# Editing a nanobody against a Cro/Cl family transcriptional regulator

Target, a Cro/Cl family transcriptional regulator from Gammaproteobacteria: MNDIQRAIHIIGTNRLAKACRVKHPSVNKWGKAGRLPRTEWTGETRYAEVIEQLSEGRVTVKELLRLPHRPPR

Starting nanobody and first template, numbered sequentially: EVQLVESGGGVVQPGGSLRLSCVASRIIVGENLMAWYRQTPGNQRDWLATIDSDGGTSYADSVKGRFTVSRDNAKNTVYLQMNSLRPEDTALYYCRDVPSGYWGQGTLVTVSS

Every structure and every effect on binding here is a computed prediction, not a measurement.

## Design 1: S58→Y and S100→A

Binder S58, in CDR2, hydrogen-bonds to target R15 and the Q53 backbone and rests against E56. Binder S100, in CDR3, bonds through its backbone to target R46. With these edits, the predicted binder may well hold the target more avidly, and it becomes the template.

Y58 keeps the R15 bond and lies across target Q53, L54 and E56, while A100 preserves the backbone bond. The ring's wider coverage probably helps, though neither edit is tested alone.

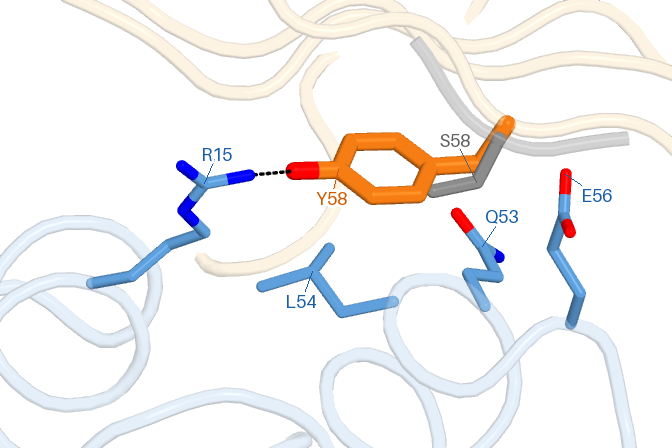
S58→Y beside target R15, Q53, L54 and E56, with the old side chain gray, the new one orange and target residues blue. Only one of the repeated predictions is pictured each time, with dashes for its possible hydrogen bonds; the text counts only contacts that most of the models share.

## Design 2: L33→Y and Y58→L

Binder L33, in CDR1, touches target A19, V50 and L54, and binder Y58 spans R15, Q53, L54 and E56. For binding, the pair is predicted to be very harmful, so the template stays.

No reliable complex emerges. Tyrosine may crowd the hydrophobic patch at position 33, or the ring at 58 may be missed.

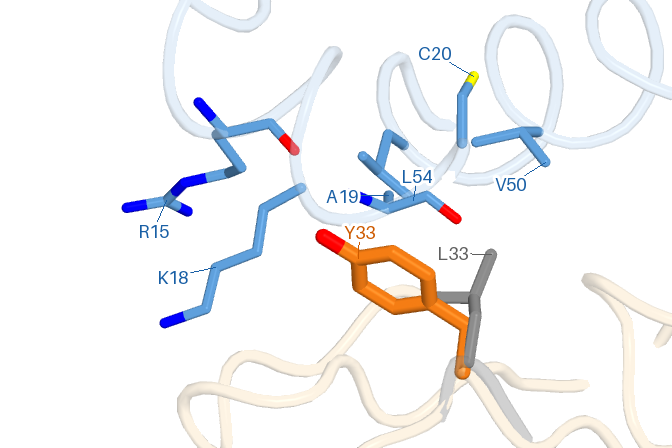
L33→Y overlaid on the template's pose, near target A19, V50 and L54.

## Design 3: R96→N

Binder R96, in CDR3, forms a salt bridge with target E49 but sits near the like-charged R46. There is reason to expect that this edit makes binding weaker, and it is dropped.

Binder N96 and Y37 now hydrogen-bond to target R46, but the salt bridge goes, as do the backbone bonds from binder P99 and A100 to R46. Relieving the repulsion apparently does not repay those losses.

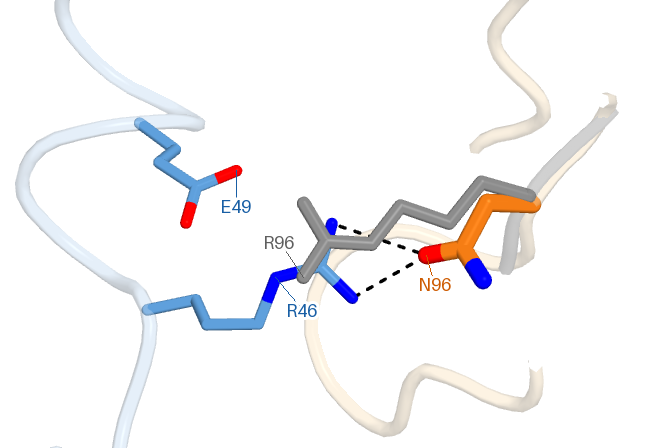
R96→N with target R46 and E49.

## Design 4: S53→Y and Y59→N

In CDR2, binder S53 grazes target K18, and the Y59 backbone bonds to target E56. If tested, this design is expected to come out far behind the template, which stands.

Y53 meets target R15, K18 and A19, and N59 keeps the backbone bond. However, binder D54 switches its salt bridge from K18 to R15, and binder V98 loses its backbone bond to R46. The added bulk may unsettle neighbouring contacts, although Y59→N could also be responsible.

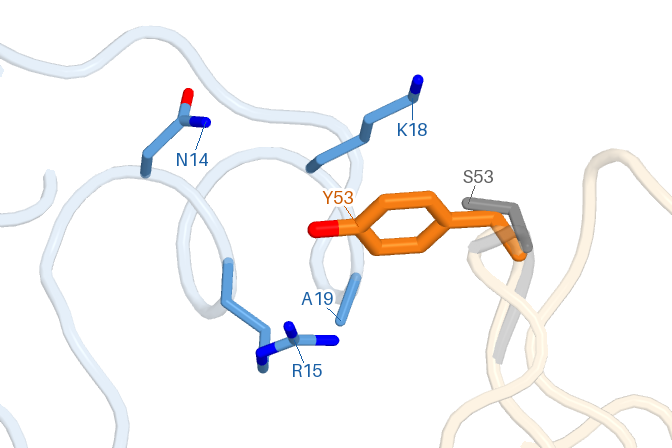
S53→Y with target N14, R15, K18 and A19.

## Design 5: E31→L and V98→T

Binder E31, in CDR1, has no lasting target contact. Binder V98, in CDR3, touches target Q53 and bonds through its backbone to R46. With these edits, the modelled binder may well bind more avidly, and both carry forward.

L31 remains uninvolved. T98 gives up the backbone bond but nestles against target E49, V50 and Q53, hydrogen-bonding to Q53. Binder W47, T50 and R96 gain close contacts, while N32 and W47 lose hydrogen bonds. Threonine keeps valine's shape and adds a hydroxyl, plausibly suiting this partly polar helix face, but its effect is not isolated.

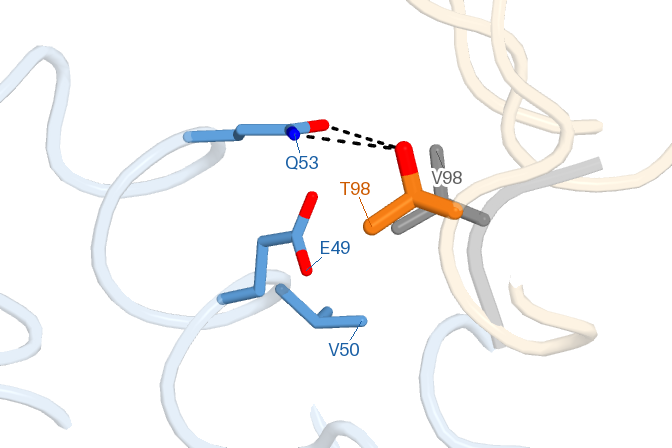
V98→T with target E49, V50 and Q53.

## Design 6: D54→E

Binder D54, in CDR2, forms a salt bridge with target K18. For binding, the edit is predicted to be inconsequential, and the template keeps D54.

E54 retains the bridge and lies against K18. Binder N32 regains its bond to target R21, while binder L33 leaves A19. The flexible lysine seems to accept either acid.

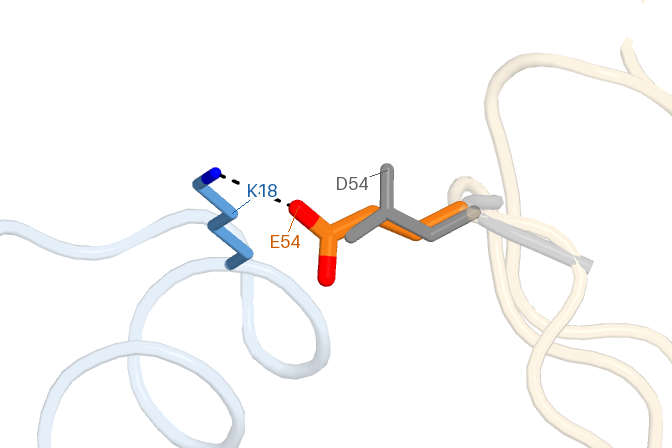
D54→E with target K18.

## Design 7: T98→K

Binder T98 fits against target E49, V50 and Q53, with a hydrogen bond to Q53. There is reason to expect that lysine makes binding much weaker, so threonine stays.

The binder finds no dependable placement. Although lysine could pair with target E49, it is probably too long for this close fit.

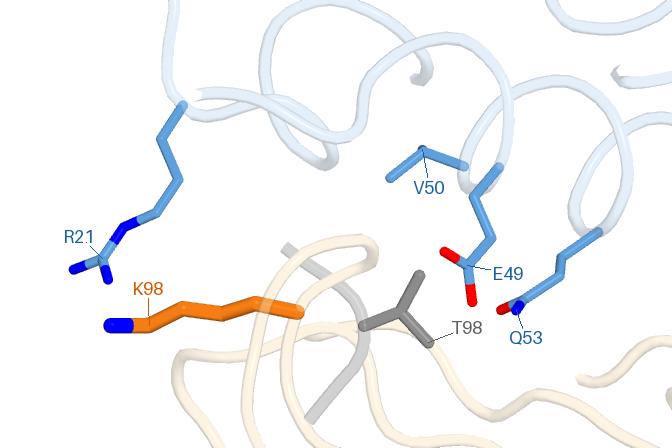
T98→K overlaid on the template's pose, near target R21, E49, V50 and Q53.

## Design 8: D52→Q and T98→Y

Binder D52, in CDR2, now only brushes target R15, and binder T98 sits on E49, V50 and Q53. If tested, this design is expected to fall far behind the template, and it is set aside.

The complex is too uncertain to read. A ring may overfill position 98, and removing an acid near target R15 may contribute.

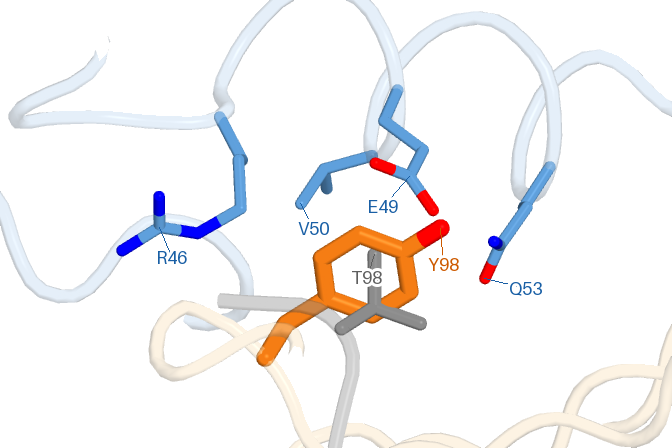
T98→Y overlaid on the template's pose, near target R46, E49, V50 and Q53.

## Design 9: T50→H and Y59→K

Binder T50, in CDR2, touches and hydrogen-bonds to target Q53, while the binder's Y59 backbone bonds to E56. With these edits, the modelled binder may well bind far less avidly, leaving the template unchanged.

No convincing arrangement appears. Histidine may be too bulky beside Q53, but the two edits cannot be separated.

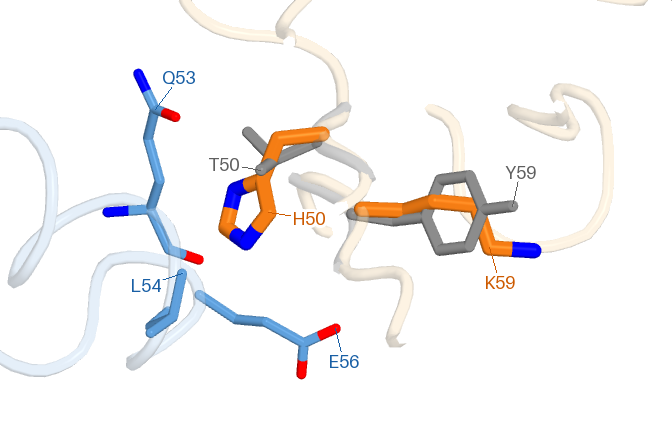
T50→H and Y59→K overlaid on the template's pose, near target Q53, L54 and E56.

## Design 10: D54→N and G101→R

Binder D54 pairs with target K18, and binder G101, in CDR3, lies just within reach of R46. For binding, these edits are predicted to be very harmful, and neither is kept.

N54 loses touch with the target, R101 lies against target R46, and binder T98 slips off E49 and Q53. Losing a salt bridge and bringing two arginines together could each hurt.

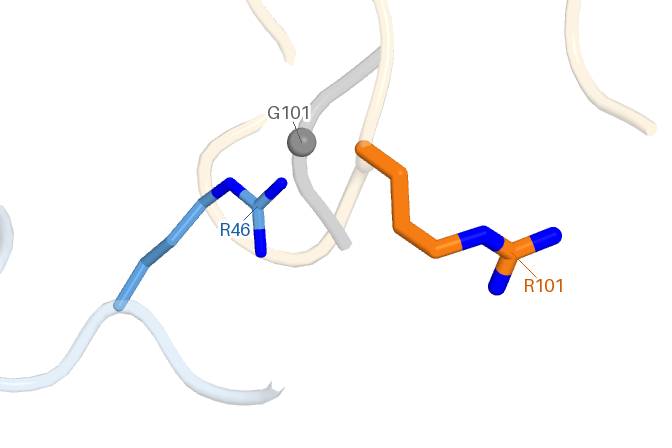
G101→R with target R46.

## Design 11: Y58→S and G101→Q

Binder Y58 now covers target L54 and E56, and binder G101 skims R46. There is reason to expect that these edits make binding much weaker, so the template holds.

S58 bonds to the target's Q53 backbone, and Q101 to R46 and the G43 backbone. Yet binder positions 33 and 58 both leave target L54, and binder Y37 loses a hydrogen bond to E49. The new polar bonds seemingly cannot replace the lost hydrophobic contact.

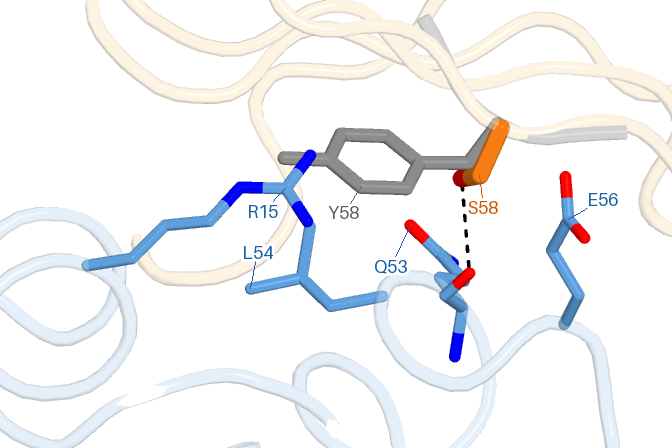
Y58→S with target R15, Q53, L54 and E56.

## Design 12: P99→L

Binder P99, in CDR3, contributes a backbone hydrogen bond to target R46. If tested, this design is expected to come out ahead of the template, and it takes over that role.

L99 keeps the bond and reaches target C20, R21 and Y47. Leucine probably buries nonpolar surface that proline's compact ring cannot reach.

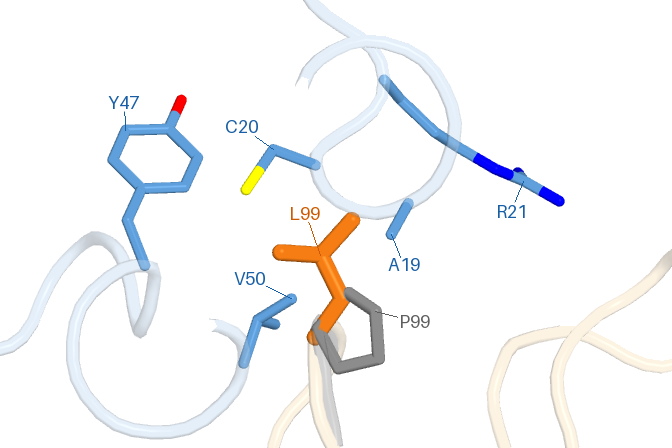
P99→L with target A19, C20, R21, Y47 and V50.

## Design 13: Y59→W and G101→T

The binder's Y59 backbone bonds to target E56, and binder G101 makes glancing contact with R46. With these edits, the modelled binder may well bind less avidly, and neither carries forward.

W59 preserves its backbone bond, and T101 touches target R46. Binder L99 gains contact with R46 and V50 but loses its backbone bond to R46. A side chain at 101 may disturb the loop, though tryptophan's share is unknown.

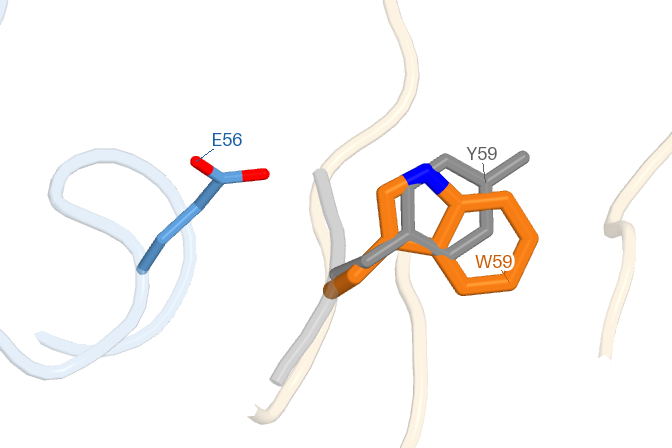
Y59→W with target E56.

## Design 14: T50→P and D52→G

Binder T50 hydrogen-bonds to target Q53, and binder D52 sits at the fringe of R15. For binding, the pair is predicted to be very harmful, and it is discarded.

No trustworthy complex forms. Proline removes the bonding hydroxyl and may distort the strand, while glycine may loosen CDR2.

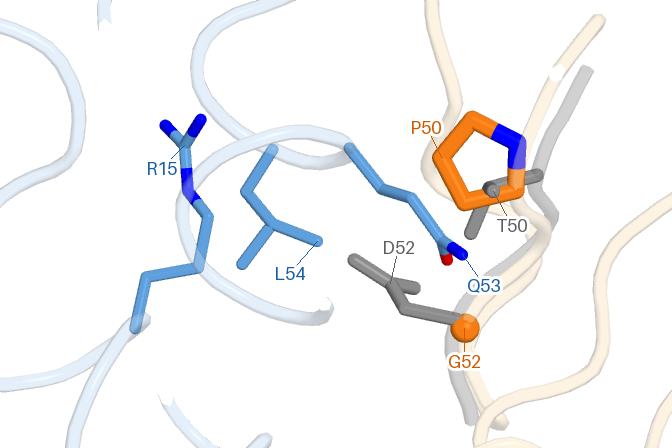
T50→P and D52→G overlaid on the template's pose, near target R15, Q53 and L54.

## Design 15: Y58→E and T98→E

Binder Y58 rests on target L54 and E56, and binder T98 on E49, V50 and Q53. There is reason to expect that these edits make binding much weaker, so the template remains.

The binder's placement becomes uncertain. Each new acid would face a target acid, E56 or E49, making repulsion a likely cause.

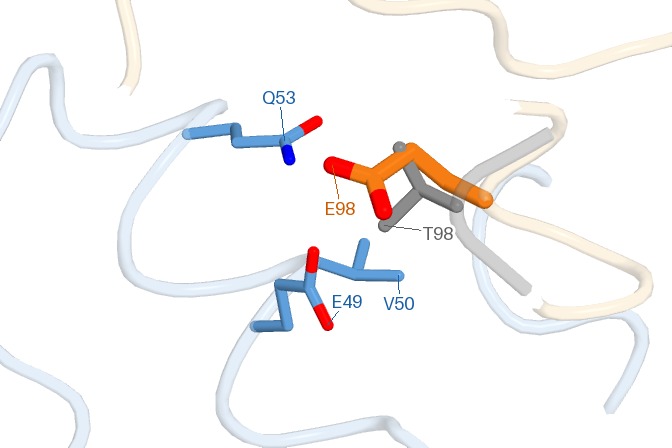
T98→E overlaid on the template's pose, near target E49, V50 and Q53.

## Design 16: N32→I

Binder N32, in CDR1, hydrogen-bonds to target R21. If tested, this design is expected to come out level with the template, which keeps N32.

I32 only grazes R21, and binder R96 fits less closely against target E49. The lost hydrogen bond appears to matter little.

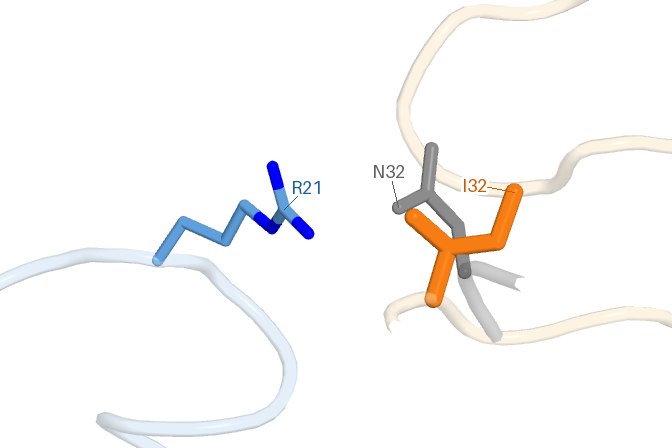
N32→I with target R21.

## Design 17: R96→D and G101→K

Binder R96 forms its salt bridge with target E49, and both it and binder G101 lie near R46. With these edits, the modelled binder may well bind far less avidly, and both are dropped.

The binder shifts, and neither new residue holds on to the target. Binder Y37 loses its bond to E49, and binder T98 leaves V50. Reversing the charge opposite E49 probably removes an anchor, and K101 may be repelled by R46.

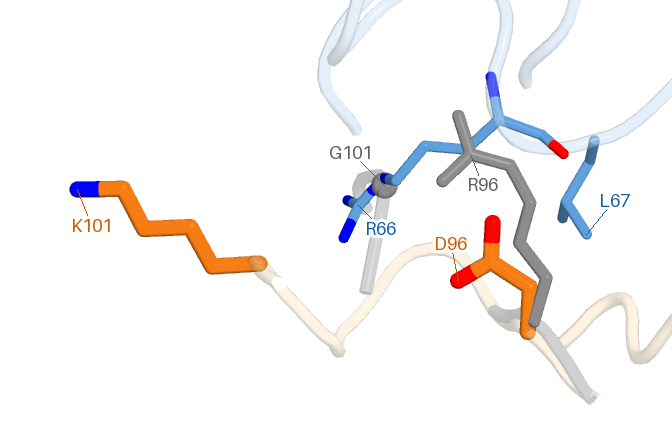
R96→D and G101→K near target R66 and L67, with the template binder overlaid on the new pose.

## Design 18: S53→M and Y58→T

Binder S53 lightly touches target K18, and binder Y58 covers L54 and E56. For binding, the pair is predicted to be inconsequential, and the template is retained.

M53 lies against target K18 and A19. T58 keeps the L54 and E56 contacts and bonds to the Q53 backbone, while binder D52 gains a salt bridge with R15. Unlike serine, threonine still reaches L54, so a ring may be optional, unless methionine is offsetting a loss.

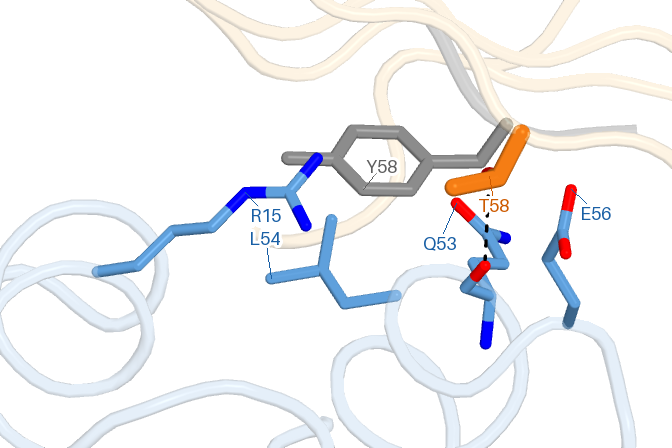
Y58→T with target R15, Q53, L54 and E56.

## Design 19: D52→Y and Y59→G

Binder D52 has marginal contact with target R15, and the binder's Y59 backbone bonds to E56. There is reason to expect that these edits make binding much weaker, so neither is adopted.

The prediction settles on no clear complex, leaving no contacts to explain the result. Crowding at 52 or a slackened backbone at 59 is possible.

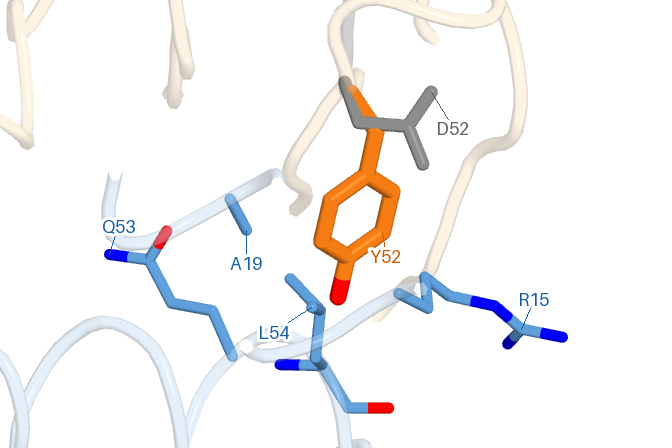
D52→Y overlaid on the template's pose, near target R15, A19, Q53 and L54.

## What this target wants from a binder

Design 12 is the best overall, carrying E31→L, S58→Y, V98→T, P99→L and S100→A. Its interface is modelled with confidence, and it is predicted to bind far better than the starting nanobody.

Final sequence: EVQLVESGGGVVQPGGSLRLSCVASRIIVGLNLMAWYRQTPGNQRDWLATIDSDGGTYYADSVKGRFTVSRDNAKNTVYLQMNSLRPEDTALYYCRDTLAGYWGQGTLVTVSS

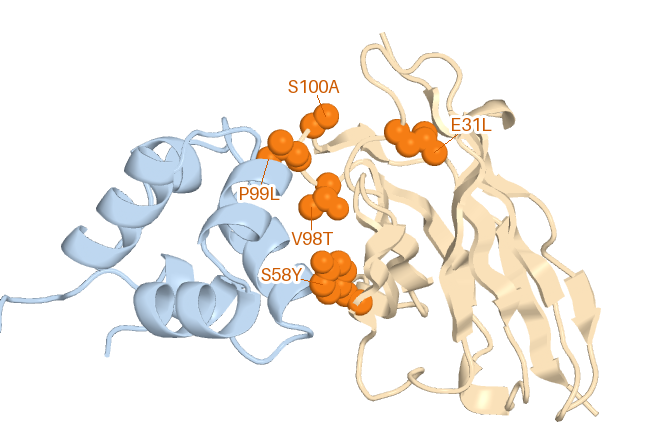
The final complex, with the target pale blue, the binder pale orange and side chains that differ from the start as orange spheres.

The predictions favor a close fit along the target helix bearing E49, V50, Q53 and L54. Binder T50 and T98 supply small hydroxyl-bearing side chains for target Q53, supported by framework Y37 and W47. Binder L33 and Y58 cover target L54, and threonine may also serve at 58. Leucine at binder position 99 adds nonpolar contact with target C20, R21 and Y47.

Around that core, the predictions favor complementary charges: binder R96 for target E49, either acid at binder position 54 for K18, and framework K64 for E56. The binder's backbone bonds to target E56 at position 59 and to R46 at 99 and 100. Position 32 tolerates losing its hydrogen bond.

The predictions argue against long or bulky side chains at binder position 98, removing the positive charge at 96, and placing acids opposite target E49 or E56. Every design that replaces binder T50, D52, Y59 or G101 also fares worse, though always with a second edit, so keeping those residues is a precaution rather than an established requirement.